# Tuning a nanobody against a HesB family protein

Target, a HesB family protein from Coxiellaceae: MTQAETIIEFTKAAYTHIQSLIKKRTEHSFFRLSIKKTGCSGYMYQPEIVENPKENDVLMKTAIGLSVAIDPKCLHMIKGTVVDYVKKDLGQYQLHFNNPNAIGACGCGESFHLKEE

Starting nanobody, numbered sequentially along the chain: QVQLQESGGGLVQAGGSLRLSCAASRSLDSIVVLNWYRQPPGMQRELVATIYRSGSTEYADSVKGRFTISRDRARNTVYLQMNSLKPEDTGVYYCNALEINVIKMTLSDYWGQGTQVTVSS

Folding the sequences together gives this model.
């Protein structure tokens, strides 16, 4: 019954953007993904660039070399997500999470915050 | 493929204790998260307790201080010690394991068949 599912994928646009943020820190930094409860849909993605992943993070490296840390509490919720970097209605670019597990999303969790920005 | 089998459920009076077991068909070394869920009668399945690969644990507020999750690596088994049981703890308890394949970057999500816990007043 159980089939293995791809955990997360990144478009070239997302990779390029995230790598530019990593270069502002150190090249050994991780793109970390977690989820917090908030907003109208009840969840928001928490992407961040971190130098040190948390103790229980699931650590991966993509084929093109991006270091990723995923909060294990959100694995059920985000498995199969494709991360993109897209232009929004107001012309600003932001990360977009194409998540097959998302239902009733209102746009929450497409924001991006860096601890130092 | 991991097979999970729960046992240890049953009927117990309020204030009593039970220990649930979840036996895995192979080593749990590749499992990054082990969970216990429960499904109360007529309600949705809810997360009860988590043990991570590191050994750290987390609990739902409703069971904190009463339930303890633990793991025996040698026996490929995870346990849920349930003390001070209340009628609201009644439900089917499920073992859940999340496994990653670091080469393929994939996640496998395994579930047991469940074991009934009934707490009478």
């Amino acid at each position: 019954m159980t089939q293995a599912e791809t955990i997360i994928e990144f478009t070239k646009a997302a990779y390029t953007h995230i790598q530019s943020l990593i270069k502002k820190r150190t090249e050994h930094s991780f793109f970390r993904l977690s989820i917090k409860k908030t907003g109208c849909s009840g969840y928001m993605y928490q992407p961040e660039i971190v130098e040190n992943p948390k103790e229980n993070d699931v650590l991966m490296k993509t084929a093109i070399g991006l270091s990723v840390a995923i909060d294990p509490k959100c694995l059920h919720m985000i498995k199969g997500t494709v991360v993109d970097y897209v232009k929004k209605d107001l012309g600003q670019y932001q990360l977009h999470f194409n998540n097959p597990n998302a239902i009733g999303a209102c746009g929450c969790g497409e924001s991006f915050h860096l601890k130092e920005e | 493929q991991v097979q999970l089998q729960e046992s240890g459920g049953g009927l117990v009076q309020a204030g009593g204790s039970l220990r649930l077991s979840c036996a895995a068909s192979r080593s749990l070394d590749s499992i990054v998260v082990l969970n216990w869920y429960r499904q109360p009668p007529g309600m949705q399945r809810e997360l009860v307790a988590t043990i991570y690969r590191s050994g750290s644990t987390e609990y739902a507020d409703s069971v904190k201080g009463r339930f303890t999750i633990s793991r025996d690596r040698a026996r490929n088994t995870v346990y849920l010690q349930m003390n001070s049981l209340k009628p609201e703890d009644t439900g089917v308890y499920y073992c859940n394991a999340l496994e990653i394949n670091v080469i393929k970057m994939t996640l496998s999500d395994y579930w047991g068949q469940g074991t009934q816990v009934t707490v009478s007043s």

Every structure and effect on binding here is a model's informed guess, and none has been measured.

## 1. E58A + S108E

Predicted binding is much weaker. The nanobody's E58, in CDR2, forms a salt bridge with target K73 that alanine cannot make, while S108, in CDR3, only grazes target T2 and A4. The variant cannot be placed reliably on the target, so the lost bridge is only a suspected cause.

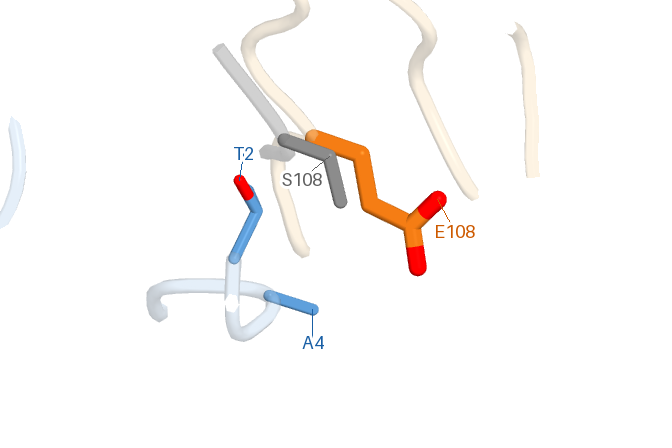
S108E near target T2 and A4, with the old side chain gray, the new one orange and target residues blue. In every panel, a dashed line is a polar contact in that particular model; only those that persist from model to model count as bonds in the text.

## 2. Y52I + E58Y

These CDR2 mutations are predicted to be very harmful. Y52 originally rests against target N56 and P72. Isoleucine removes that ring, and tyrosine at 58 removes the charge paired with target K73. No dependable complex emerges, and either loss could be responsible.

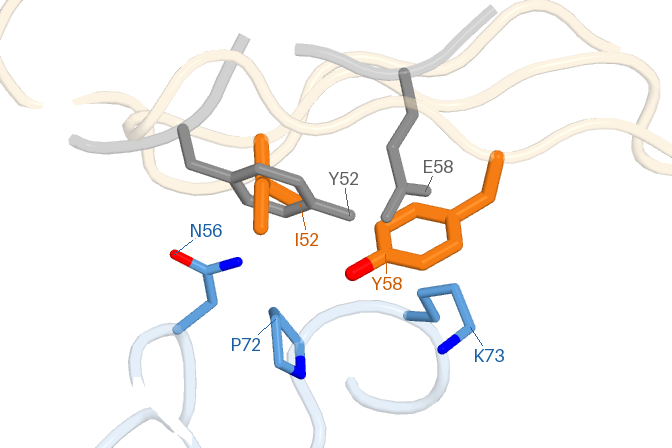
Y52I and E58Y with target N56, P72 and K73.

## 3. T106Y + D109V

This CDR3 variant comes out behind in the prediction. T106 touches target A4 and E5, whereas tyrosine keeps only E5. Valine at 109 gives up a salt bridge with target K79 for a glancing contact with target T2. The nanobody also loses S56's hydrogen bond to target N56 and L107's contact with target I7. The starting sequence remains the working design.

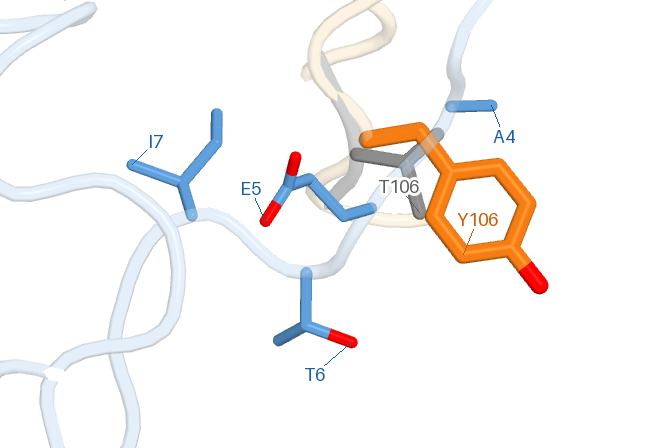
T106Y beside target A4, E5, T6 and I7.

## 4. L107F + D109E

Predicted binding is improved, and this becomes the working design. Phenylalanine keeps leucine's backbone hydrogen bond with target E5 and its contacts with target I7 and K79, while trading contact with L75 for packing against E5. The broad ring may suit the nonpolar parts of these side chains.

E109 abandons the salt bridge with target K79, instead lying against target H76 and hydrogen bonding to it and to T2. Either mutation could supply the gain.

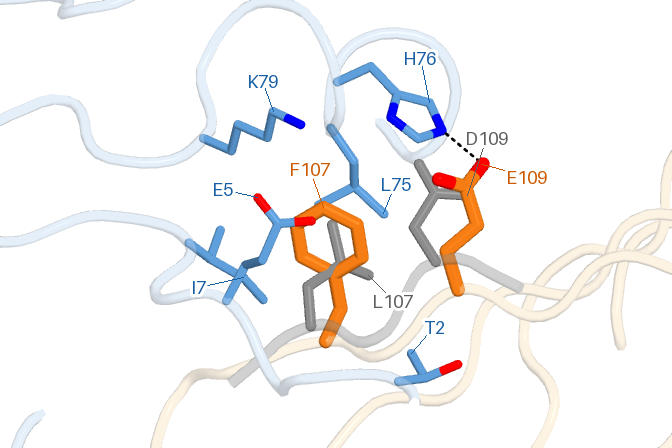
L107F and D109E among target T2, E5, I7, L75, H76 and K79.

## 5. S108Y + E109D

The pair is predicted to be beneficial and is carried forward. Where serine skimmed target T2, Q3 and A4, tyrosine lies against all three, plausibly covering more of the target's N-terminal stretch. Aspartate at 109 retains the hydrogen bond to target H76 but loses the one to T2 and sits near the like-charged E5.

In the nanobody's framework, Q1 now reaches target M1 and Y37 hydrogen bonds to target H76. The new ring is an appealing explanation, though it is not tested alone.

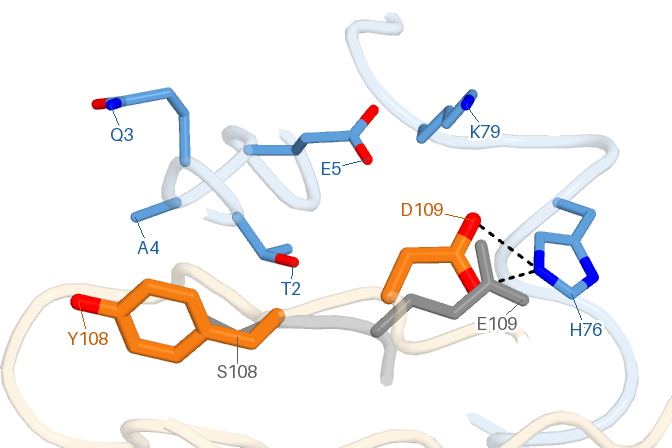
S108Y and E109D with target T2, Q3, A4, E5, H76 and K79.

## 6. Y52I + F107V

This variant falls far behind the working design in the prediction. Isoleucine at 52 still meets target N56 and P72 and adds K73, but cannot make the hydrogen bond that Y52 now forms with target D71. Valine at 107 preserves the backbone bond to target E5 but misses L75, which F107 reaches in the working design. Contacts that survive on smaller side chains may not replace an aromatic surface.

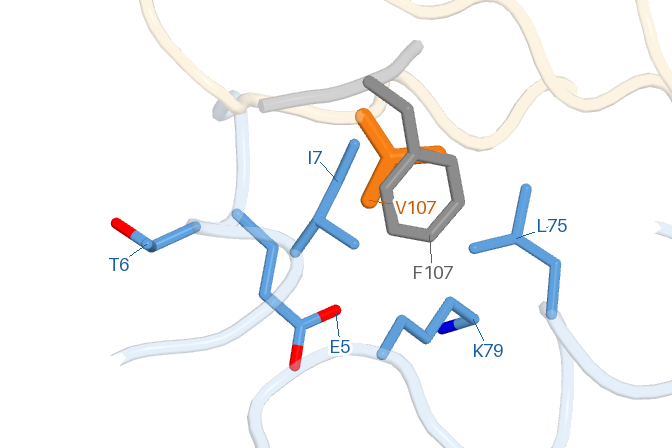
F107V beside target E5, T6, I7, L75 and K79.

## 7. Y52L + Y110P

Predicted binding is sharply reduced. Leucine at 52 keeps target N56 but loses P72 and D71. In CDR3, proline gives up Y110's contact with target T2 and may also constrain the backbone. The nanobody's Q1 and Y37 lose their hydrogen bonds to the target, suggesting a disturbance beyond the mutated sites.

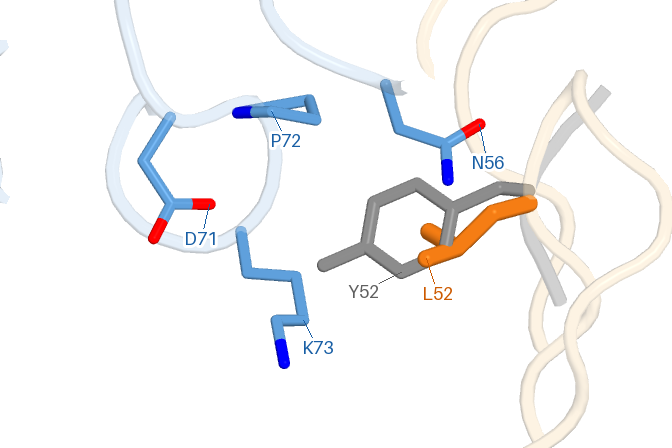
Y52L with target N56, D71, P72 and K73.

## 8. N35Q + F107K

The combination is predicted to be strongly deleterious, and its binding geometry is uncertain. N35, in CDR1, only brushes target H76. Lysine at 107 would put a positive charge where phenylalanine meets target I7, L75 and K79, probably a poor match for two hydrophobic residues and another lysine.

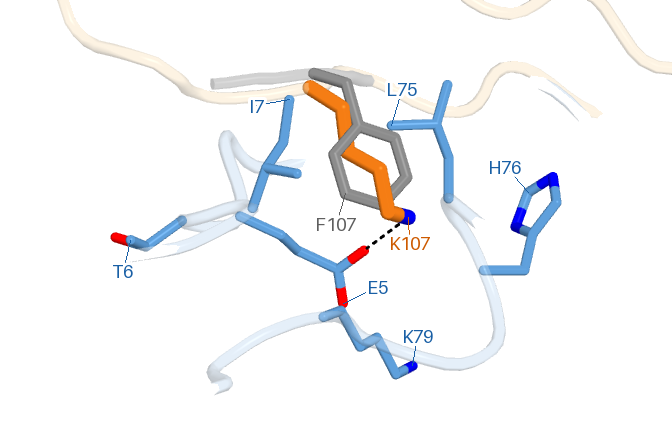
F107K among target E5, T6, I7, L75, H76 and K79.

## 9. Y52N + V102I

Modelled binding is far weaker. Asparagine at 52 retains target N56 but reaches neither P72 nor D71. In CDR3, V102 sits against target M60, while the larger isoleucine only skims V58, L59 and M60. Every replacement of Y52 so far has fared badly, which hints that the ring matters, although each came with a second mutation.

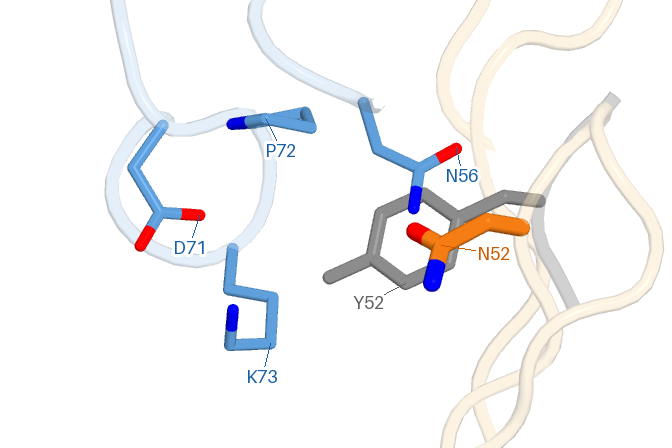
Y52N near target N56, D71, P72 and K73.

## 10. V32G + S54G

The double glycine variant comes out ahead in the prediction and becomes the working design. V32, in CDR1, touched target V58 and P72, and S54, in CDR2, hydrogen bonded to target N56. Neither glycine makes a lasting contact.

The nanobody's S56 now bonds to target N56, V102 reaches target L59, and D109 no longer crowds target E5. Y52 loses its bond to target D71, so that bond appears dispensable. Glycine may let the loops settle more comfortably, but the contacts do not clearly explain the gain.

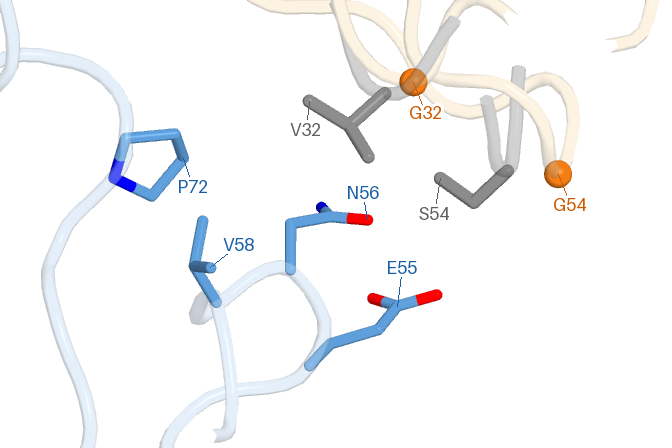
V32G and S54G with target E55, N56, V58 and P72.

## 11. V33W + L98V

These mutations are predicted to be highly deleterious. In CDR1, tryptophan turns V33's faint contact with target P72 into packing against V58, P72 and L75. In CDR3, however, shortening L98 to valine nearly removes its contacts with target L75 and H76, and the nanobody's I100 also loses L75. Added bulk may displace CDR3, or valine may simply be too short.

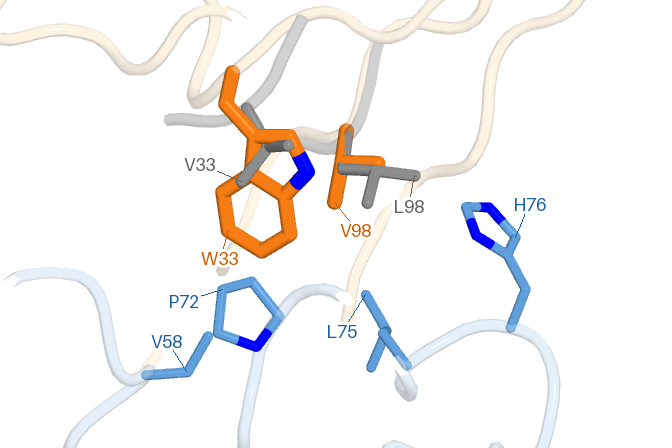
V33W and L98V with target V58, P72, L75 and H76.

## 12. N35W + T106I

Predicted binding drops steeply, with no trustworthy arrangement of the complex. Tryptophan may be too large for position 35, where asparagine lightly touches target H76. Isoleucine removes the hydroxyl of T106, which lies against the charged target residue E5. Their effects cannot be separated.

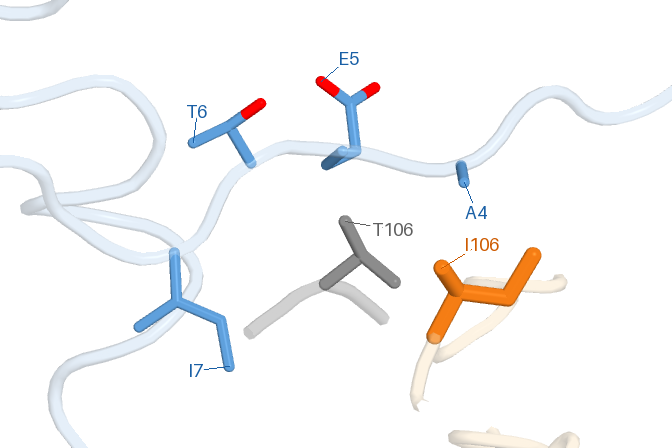
T106I near target A4, E5, T6 and I7, with the variant overlaid on the working design's pose.

## 13. N96L + F107S

The prediction puts this CDR3 variant far behind and leaves its placement unresolved. N96 has only marginal contact with target H76. Serine at 107 could still offer a backbone bond to target E5, but has little side chain to cover target I7, L75 and K79, a likely cost.

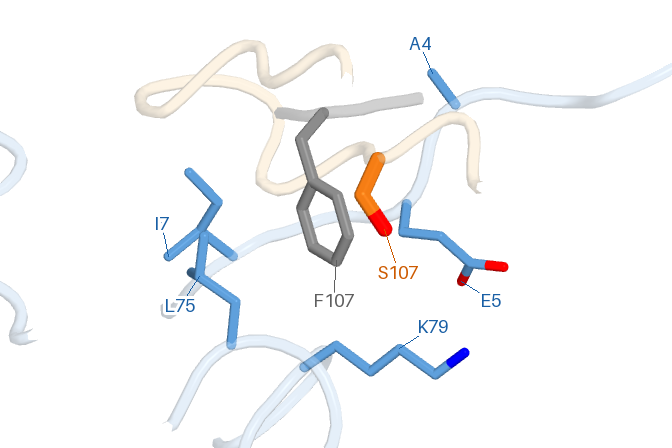
F107S near target A4, E5, I7, L75 and K79, overlaid on the working design's pose.

## 14. T106I + D109N

This pair is predicted to be very harmful, and no reliable complex is obtained. Isoleucine again replaces the threonine beside target E5. Asparagine resembles D109 in shape but lacks its charge, which may weaken the hydrogen bond to target H76. Since T106I appears in another poor variant, D109N cannot be singled out.

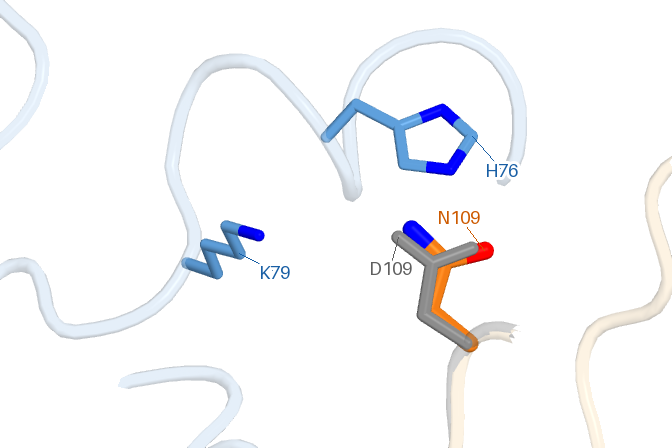
D109N with target H76 and K79, overlaid on the working design's pose.

## 15. L98G + Y110K

Binding is predicted to be much weaker. Glycine removes the side chain that covers target L75 and H76, and lysine replaces the ring resting on target T2. The model cannot settle on a binding mode, but the result is consistent with a need for leucine's bulk at 98.

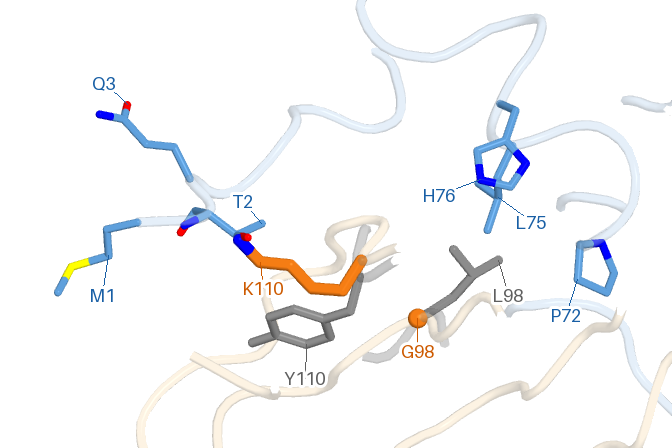
L98G and Y110K with target M1, T2, Q3, P72, L75 and H76, overlaid on the working design's pose.

## 16. M105I + T106R

Predicted binding is greatly reduced, again without a credible placement. In CDR3, M105 shares a backbone hydrogen bond with target I7 and lies against target M60 and T62, which the shorter, branched isoleucine may struggle to reach. Arginine at 106 could in principle pair with target E5, but that opportunity does not rescue the variant.

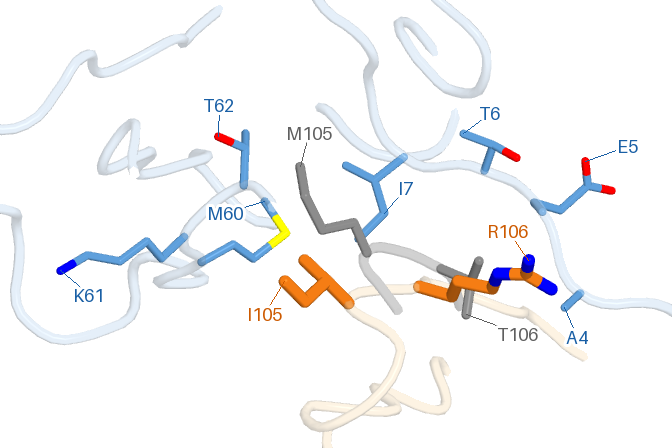
M105I and T106R with target A4, E5, T6, I7, M60, K61 and T62, overlaid on the working design's pose.

## What this target wants from a binder

The best design is variant 10, carrying V32G + S54G + L107F + S108Y, with position 109 back at aspartate. It comes out far ahead of the start in the prediction, with a confidently modelled interface.

Final sequence: QVQLQESGGGLVQAGGSLRLSCAASRSLDSIGVLNWYRQPPGMQRELVATIYRGGSTEYADSVKGRFTISRDRARNTVYLQMNSLKPEDTGVYYCNALEINVIKMTFYDYWGQGTQVTVSS

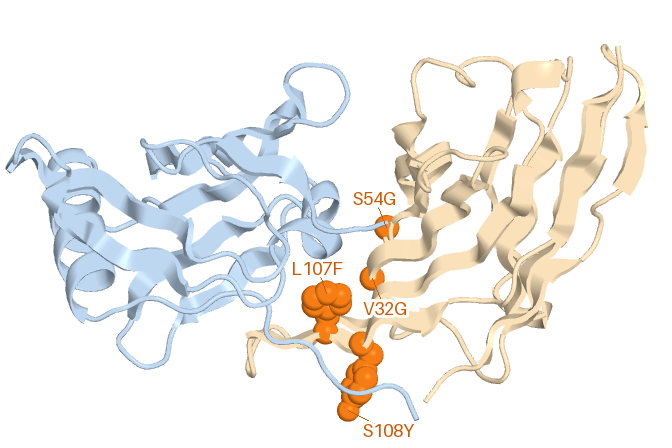
The final complex, with the target pale blue, the nanobody pale orange and side chains that differ from the start as orange spheres.

The predictions favor a CDR3 that runs along the target's N-terminal stretch, with backbone hydrogen bonds from M105 to target I7 and from F107 to target E5. They favor a large hydrophobic side chain at 107 against target I7, L75 and K79, and tyrosines at 108 and 110 over the target's first residues. The nanobody's L98, I100, V102 and M105 supply nonpolar cover for target L75, V58, L59 and M60.

Polar contacts complete the modelled interface: an acidic residue at 109 and Y37 bond to target H76, E58 pairs with target K73, and S56 bonds to target N56. Nearby, Y52 covers target P72, while glycine suits positions 32 and 54 together.

The predictions argue against shrinking 98 or 107, putting a charge at 107, enlarging 33 or 35, and replacing Y52, E58 or T106. Because every mutation was tested in a pair, these preferences remain inferences.